User: The target is the bacterial tryptophan synthase alpha chain.

Target sequence: MSESVGSKAISDAIRGSSGPAICAYVPAGYPTLESFSDVLTAVARSATVVEIGVPFTDPMAAGLTIQRASHVALGHGVTLEWIFELLADQQQGLGAPHLLMGYYNPFLAFGLGRLASAMIDTRTSGLIVPDLPLEEDAPVSEVLESAGLALVKLVTPTTSPDRLARIAATSRGFVYAVTRTAVTGGEAELGVEEFAYLDRVRSAASLPVMAGFGVRSRYQVEALSAHVDGVIVGSALIDAIDRGEDPGAFLDGLRVVEVQT

Starting nanobody, numbered sequentially: QVQLVESGGGLVQAGGSLRLSCAASGSIISDYITGWYRQAPGKQRELVAAIRLFRGIKYADSVKGRFTLSRDNAKNTVYLQMNSLKPEDTAVYYCNVKSYRNYWGQGTQVTVSS

The predicted pose of the binder on its target:
């Protein structure tokens, strides 16, 4: 066994990080089919965990940057099969554990048993399925759990205490804490209410907690690090790619370096 | 429910050949990792060969160059061609389909006499 896979690989990578963990989101096939493998490789070298977005047509809760990038990738003809073929070409793996993020219907259409077999074959450790509510997730969670793979579950600031406890107990890999970061004026405002929310999630969870959406700067990573185990970076990374920056160097710039004592 | 039926086992002299077959029903085997494991008396079950979805065929080191795994999608059947058989190949051979669960056949005995 040349590398760890599954829900344990995700949680071990996050817990083993010397500073706040960085989960990097990249849409599959963005910016082009030809360049994506290089982007993915650069991201995987610098990220703690890699989240690969399955392109979608529906303008869901994702921000405009991610929606636009997903639309571009979809126009290139990216499919789950294409994603798995690309991942299989990584004979040594990516070096960091990875998950797929996508909506339920494409995964269901692929076939859940087939999906589990493909994930095992490509060392894909888990899924994030934002449109799959807790009450309806048993078909997916049972399949992934049986295979030792993660279904990463999401909480929001409006999640009730009872629901938070159920999500925290049944998530695998980590708990995805969605933040309501204001983007107007170009700054995320993480005030007392957001930190209190994150503290509640962390108190309820034995798994690592990762704060998502809106993180753009090392300062925000530092501010969040007292409340969560890591951050999920999407739009800011896509913007860096669009500017022609090295995606690995961008992620390295977000890293809060622990100083040896 | 996936059902797997093995055939082709038997007694053969060292240096001989056998061909194992595994016919599947209840699912399309080309959608899954499929292959063969074996278990000798007193030993743990070990992988012999598997067809993976995207990463080609994996063989155990002990059988490379002697065994060939293949699949006939139209017949929903996997085959294990075993050449240059050795007494150490004596085992019960199990067909396997790997999804979120492992599906196993009942096993077929291969005995290689010296």
């Amino acid at each position: 066994m040349s590398e760890s896979v599954g829900s344990k690989a995700i949680s071990d990578a996050i817990r083993g990080s010397s500073g706040p963990a960085i989960c990097a989101y990249v849409p599959a096939g963005y910016p082009t089919l030809e360049s994506f493998s290089d982007v993915l490789t650069a991201v995987a070298r610098s990220a703690t965990v890699v989240e690969i977005g399955v392109p979608f047509t529906d303008p869901m809760a994702a921000g405009l940057t991610i929606q636009r990038a997903s639309h571009v990738a979809l126009g290139h003809g990216v499919t789950l099969e294409w994603i798995f073929e690309l991942l299989a070409d990584q004979q040594q793996g990516l070096g960091a554990p990875h998950l797929l993020m996508g909506y339920y219907n494409p995964f269901l259409a692929f076939g859940l048993g087939r999906l589990a077999s493909a994930m095992i074959d490509t060392r894909t450790s888990g899924l994030i399925v934002p449109d799959l509510p807790l009450e309806e997730d048993a078909p997916v969670s049972e399949v992934l759990e049986s295979a030792g793979l993660a279904l990463v579950k999401l909480v929001t600031p409006t999640t009730s205490p009872d629901r938070l406890a159920r999500i925290a107990a049944t998530s695998r890999g980590f708990v995805y804490a969605v933040t309501r970061t204001a983007v107007t004026g170009g700054e995320a405002e993480l005030g007392v209410e957001e930190f209190a929310y994150l503290d509640r999630v962390r108190s309820a969870a034995s798994l690592p907690v990762m704060a998502g959406f809106g993180v753009r700067s090392r300062y925000q990573v530092e501010a969040l690090s007292a409340h969560v185990d890591g951050v999920i970076v999407g739009s800011a990374l896509i913007d860096a790619i669009d500017r022609g920056e090295d995606p690995g160097a961008f992620l390295d710039g977000l890293r809060v370096v622990e100083v040896q004592t | 429910q996936v059902q797997l039926v093995e055939s082709g086992g038997g007694l053969v002299q060292a240096g001989g050949s056998l061909r194992l077959s595994c016919a599947a029903s209840g699912s399309i085997i080309s959608d899954y990792i499929t292959g063969w494991y074996r278990q000798a008396p007193g030993k743990q079950r070990e992988l012999v060969a598997a067809i993976r979805l995207f990463r080609g065929i994996k063989y155990a080191d002990s059988v490379k160059g002697r065994f060939t795994l293949s699949r006939d999608n139209a017949k929903n059947t996997v085959y294990l061609q075993m050449n240059s058989l050795k007494p150490e190949d004596t085992a019960v051979y199990y067909c396997n389909v790997k999804s979120y669960r492992n599906y196993w056949g009942q096993g077929t005995q291969v005995t290689v006499s010296s």

Advisor: All the structures and binding outcomes discussed here are predictions from a computer model, not measurements.

User: What does Y32F, in the nanobody's CDR1, do?

Advisor: The modelled interface improves. The starting design has no reliable placement on the target, whereas the mutant settles with F32 against the target's G113. The mutation keeps the ring and removes only its hydroxyl. Glycine leaves the helix backbone exposed, and that surface may suit a plain nonpolar ring better than one with a polar tip. The Y32F design becomes the reference.

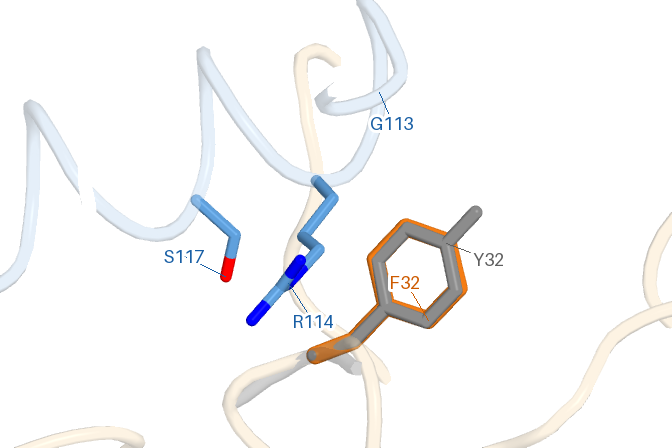
Y32F is shown with target residues G113, R114 and S117, with the old side chain in gray, the new one in orange and the target's residues in blue. Throughout, dashed lines are the polar contacts of just the one model drawn; a bond that most other predictions lack is treated as absent in the text.

User: How about I33H, next door?

Advisor: It ranks far worse. In the reference, the binder's I33 makes a backbone hydrogen bond to the target's S117 and rests against D121. With histidine, the model no longer finds a dependable binding position. Histidine has the same backbone groups, so the likely trouble is its flat, polar ring replacing a branched hydrocarbon. I33 stays.

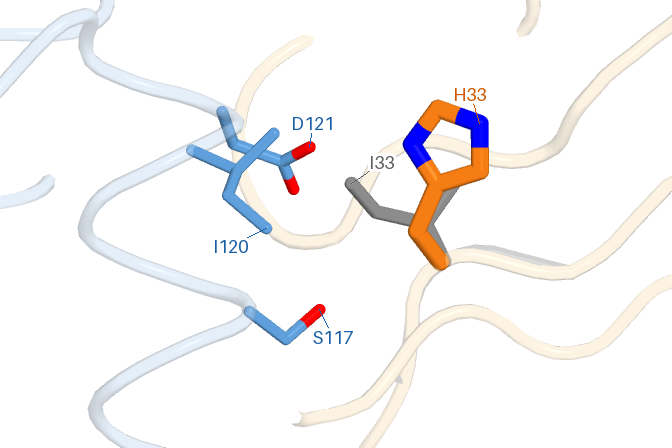
A close-up of I33H includes the target's S117, I120 and D121.

User: And S99L, in CDR3?

Advisor: This is expected to hurt a great deal. The binder's S99 hydrogen bonds to the backbone of the target's G113, and the leucine variant has no convincing docked arrangement. Leucine has no hydroxyl to offer, and it probably adds too much bulk so close to the helix. The reference keeps its serine.

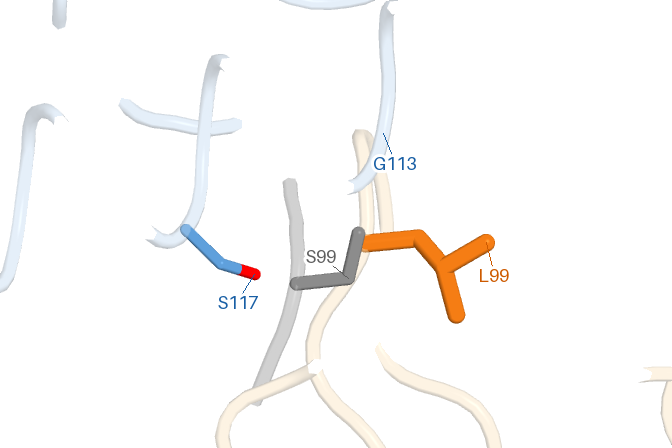
S99L appears alongside target residues G113 and S117.

User: What happens with F54L, in CDR2?

Advisor: The modelled interface deteriorates sharply. The binder's F54 lies against the target's F84, E85 and A118, bridging two helices, while its backbone hydrogen bonds to D121. With leucine, the placement becomes uncertain. Leucine is still hydrophobic, but it seems to lack the reach and broad face needed to cover this patch. The mutation is dropped.

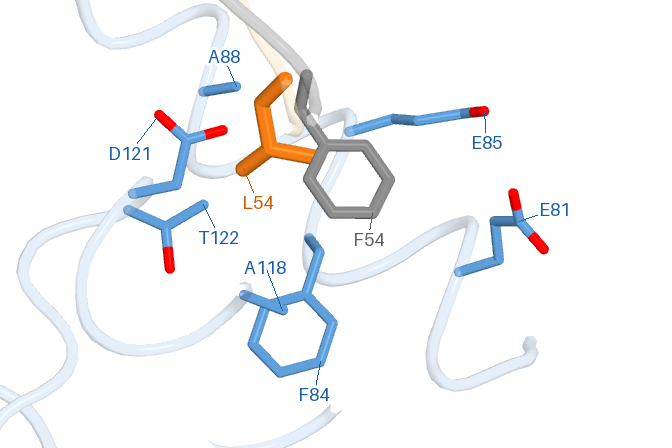
F54L is laid onto the earlier design's pose, among the target's E81, F84, E85, A88, A118, D121 and T122.

User: What about F54Y at the same position?

Advisor: That ranks better. Y54 keeps the contacts of phenylalanine, adds a hydrogen bond to the target's E81, and also packs against E81 and A88. Elsewhere, the binder's I33 picks up a contact with the target's I120. The likely explanation is that tyrosine preserves the ring while offering a hydroxyl to a nearby carboxylate. The reference is now Y32F+F54Y.

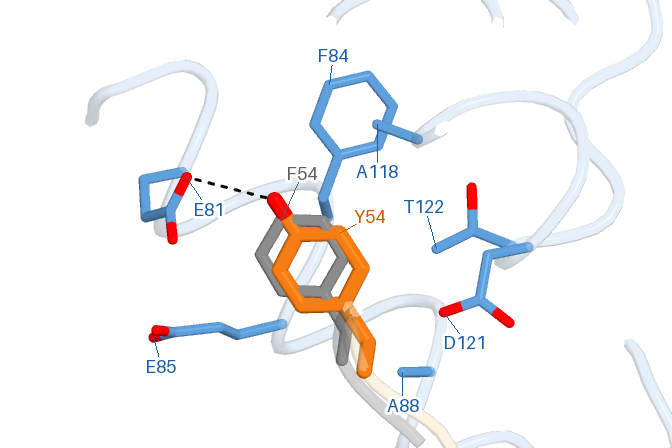
F54Y is drawn with E81, F84, E85, A88, A118, D121 and T122 of the target.

User: How does R52G, also in CDR2, fare?

Advisor: It ranks much worse. The binder's R52 only grazes the target's D121, yet the glycine variant cannot be placed with confidence. So faint a contact does not explain so large a drop. Glycine may change how the loop behaves in this sequence, but that is a guess. The reference is unchanged.

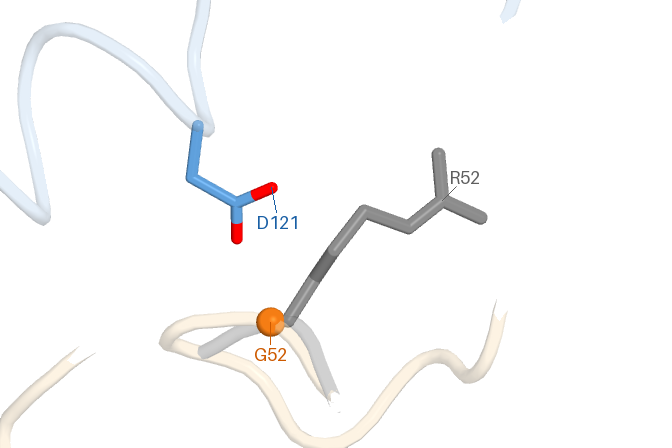
R52G is overlaid on the earlier design's pose beside the target's D121.

User: Next is L53K. What is predicted?

Advisor: A severe deterioration of the modelled interface. The binder's L53 nestles against the target's S117 and A118 and hydrogen bonds to D121 through its backbone. Lysine leaves the complex without a trustworthy pose. Those small target side chains plausibly form a shallow seat for a compact hydrophobic group, where a long, charged one would be hard to keep solvated. L53 is retained.

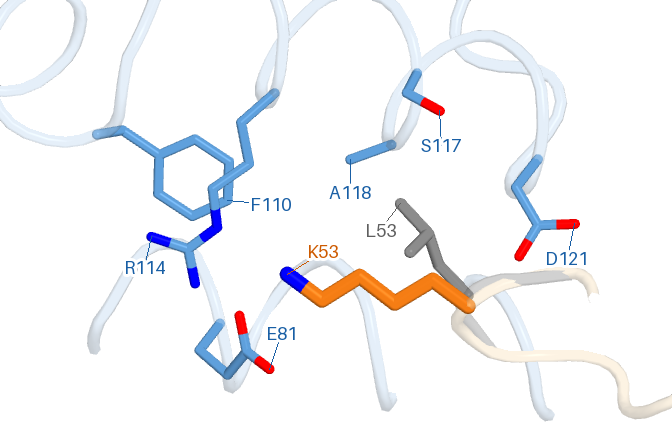
L53K is superimposed on the earlier design's pose, with target residues E81, F110, R114, S117, A118 and D121.

User: What does R52G+R101V do, with one mutation in CDR2 and one in CDR3?

Advisor: The pair ranks far better. G52 merely brushes the target's D121, as arginine did, and binder position 101 has no lasting target contact as either arginine or valine. The changes appear elsewhere: the binder's F32 gains packing on S117 and its Y100 on G113, while Y54 loses touch with A88. Both mutations are carried forward, making the reference Y32F+R52G+F54Y+R101V.

Since R52G alone ranks much worse, R101V is what turns the result around when G52 is present. R101V is not tested alone, however, so whether the glycine contributes is unknown. The effect is probably indirect, perhaps through the shape of the loops or the reduced positive charge.

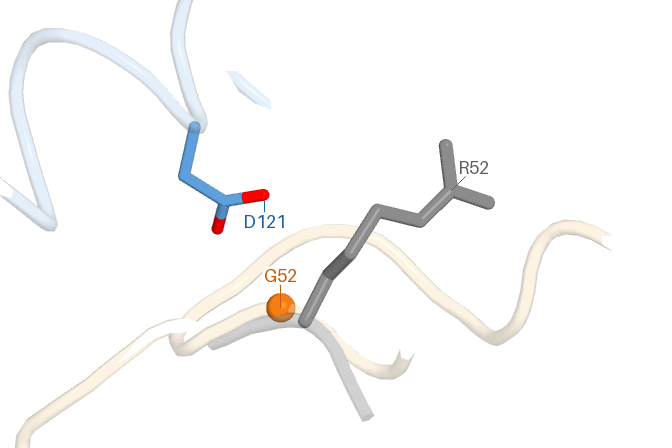
The R52G mutation of this pair is shown near the target's D121.

User: Back in CDR1, what about F32T?

Advisor: It is expected to hurt badly. The binder's F32 covers the target's G113 and S117, while threonine only skims S117. The backbone hydrogen bond from the binder's I33 to S117 also disappears, and although its S99 gains a hydrogen bond to S117, that does not compensate. The ring appears both to fill space over the helix and to hold the neighboring backbone in position. F32 stays.

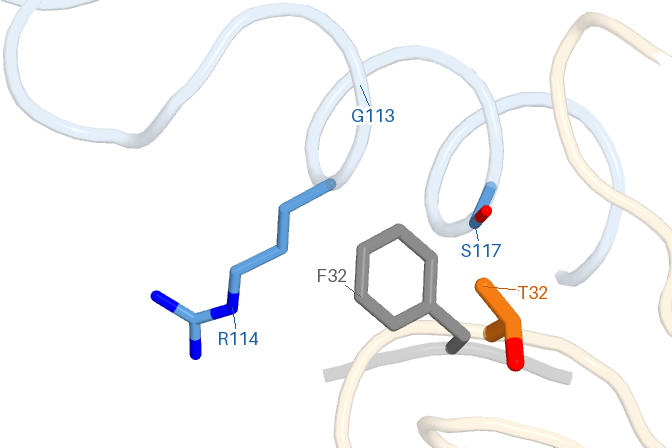
F32T is pictured with the target's G113, R114 and S117.

User: And N102D, in CDR3?

Advisor: The ranking is about the same. Neither asparagine nor aspartate at binder position 102 keeps up any contact with the target. The binder's K98 gains some packing on the target's I120, with no clear benefit. This position seems far enough from the interface to tolerate a negative charge on a side chain of similar size. The reference keeps N102.

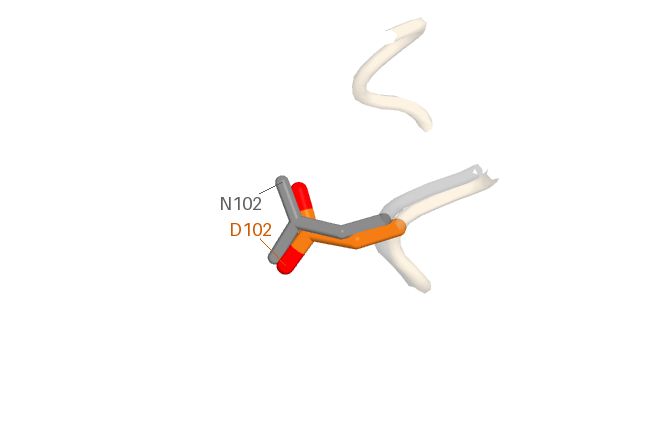
N102D is shown with no target residue close enough to be drawn.

User: How does L53R compare with the reference?

Advisor: It ranks far worse. Leucine's packing on the target's S117 and A118 and its backbone bond to D121 give way to an unresolved binding mode. Arginine thus behaves like lysine, which strengthens the inference that a long, positive side chain fits poorly here. The target's acidic E81 and D121 are nearby, but so is R114, which might repel it. The leucine remains.

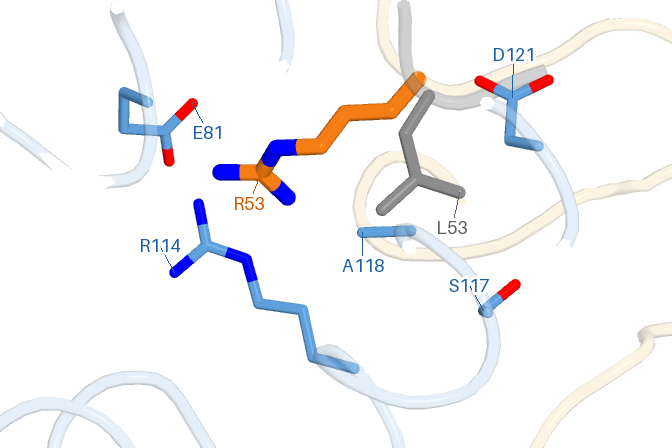
L53R is placed on the earlier design's pose, with the target's E81, R114, S117, A118 and D121.

User: What is the result of F32S?

Advisor: The modelled interface deteriorates greatly. Where the binder's F32 packs on the target's G113 and S117, serine barely reaches S117, and the I33 backbone again loses its hydrogen bond to that residue. Serine and threonine together suggest that a small polar group cannot stand in for the ring, and the starting tyrosine suggests that the ring is best left without a hydroxyl. The reference stands.

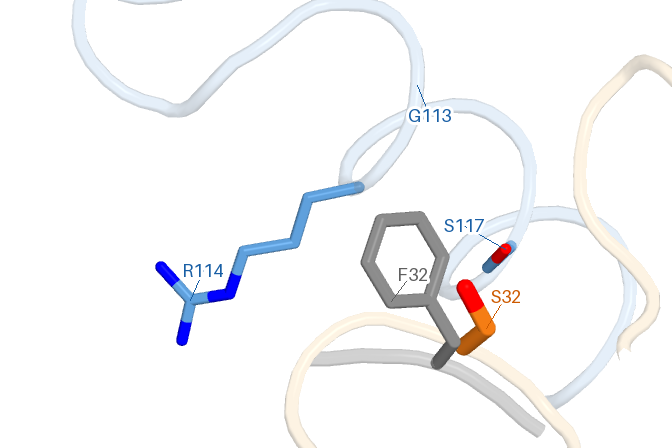
A close-up of F32S includes target residues G113, R114 and S117.

User: What about D31N+R55Y, in CDR1 and CDR2?

Advisor: Together they are expected to hurt heavily. The binder's D31 packs against the target's R114 and forms a salt bridge with it. Its R55 lies against A88 and D121, hydrogen bonding through its own backbone to D121 and also engaging the backbone of D121. The double mutant has no well-defined position on the target.

Asparagine removes the charge needed for the salt bridge, and tyrosine replaces a flexible hydrogen bond donor with a rigid ring. Either or both could be responsible, since neither is tested alone. Neither is kept.

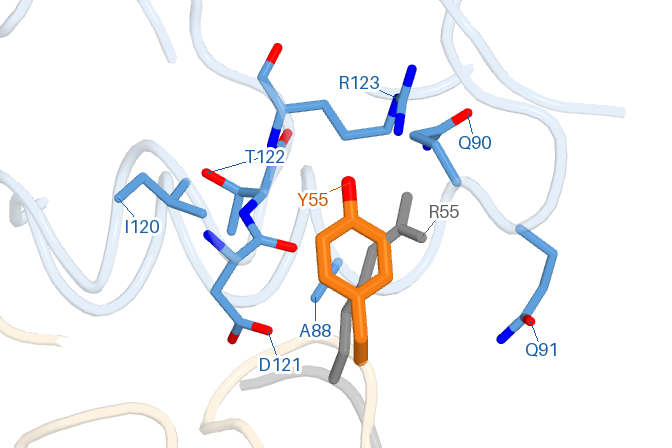
The R55Y mutation is laid onto the earlier design's pose, with target residues A88, Q90, Q91, I120, D121, T122 and R123.

User: How does I33E turn out?

Advisor: It ranks much worse. The binder's I33 packs on the target's I120 and D121 and makes its backbone hydrogen bond to S117, but with glutamate the model cannot settle on a pose. A carboxylate would be a poor neighbor for the hydrophobic I120 and could repel D121. Taken with histidine, this suggests a preference for a nonpolar side chain. I33 is kept.

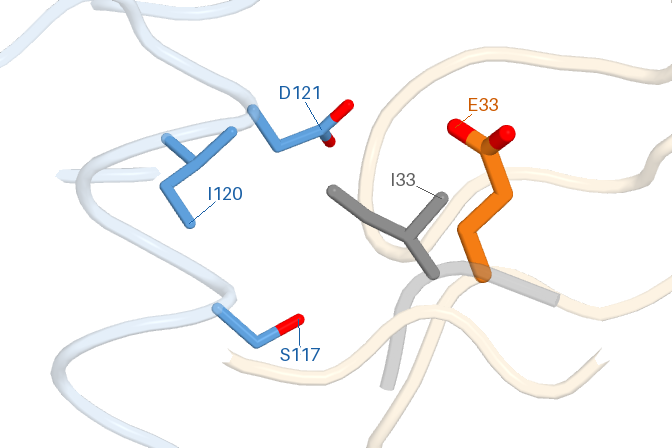
I33E is shown beside the target's S117, I120 and D121.

User: Which design is best overall, and what does this target want from a binder?

Advisor: The best is Y32F+R52G+F54Y+R101V, which ranks far better than the start and has a confidently predicted interface.

Its sequence is: QVQLVESGGGLVQAGGSLRLSCAASGSIISDFITGWYRQAPGKQRELVAAIGLYRGIKYADSVKGRFTLSRDNAKNTVYLQMNSLKPEDTAVYYCNVKSYVNYWGQGTQVTVSS

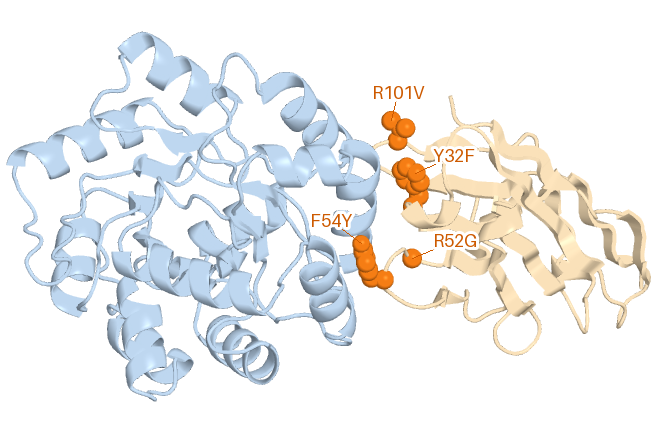
The whole final complex is shown with the target in pale blue, the binder in pale orange and the side chains that differ from the start as orange spheres.

The predictions favor a binder that grips the target helix spanning G113 to D121 with all of its CDRs. Hydrogen bonds involving backbone groups anchor it: the binder's I33 and K98 to S117, L53, Y54 and R55 to D121, and S99 to G113.

Around those anchors, they favor a plain aromatic ring at binder position 32, branched hydrophobic side chains at 33 and 53, and a small hydroxyl-bearing residue at 99. At 54 they favor tyrosine, which covers the target's F84, E85 and A118 and hydrogen bonds to E81. The binder's Y100 extends the contact to A116, V143 and S146, though no step tests it. D31, paired with the target's R114, and R55 are worth keeping, although their separate contributions are unknown.

The predictions disfavor small polar residues at 32, histidine or glutamate at 33, long positive side chains at 53, and leucine at 54 or 99. Glycine at 52 is favored only in the company of V101, so even positions that hardly meet the target should be judged in combination.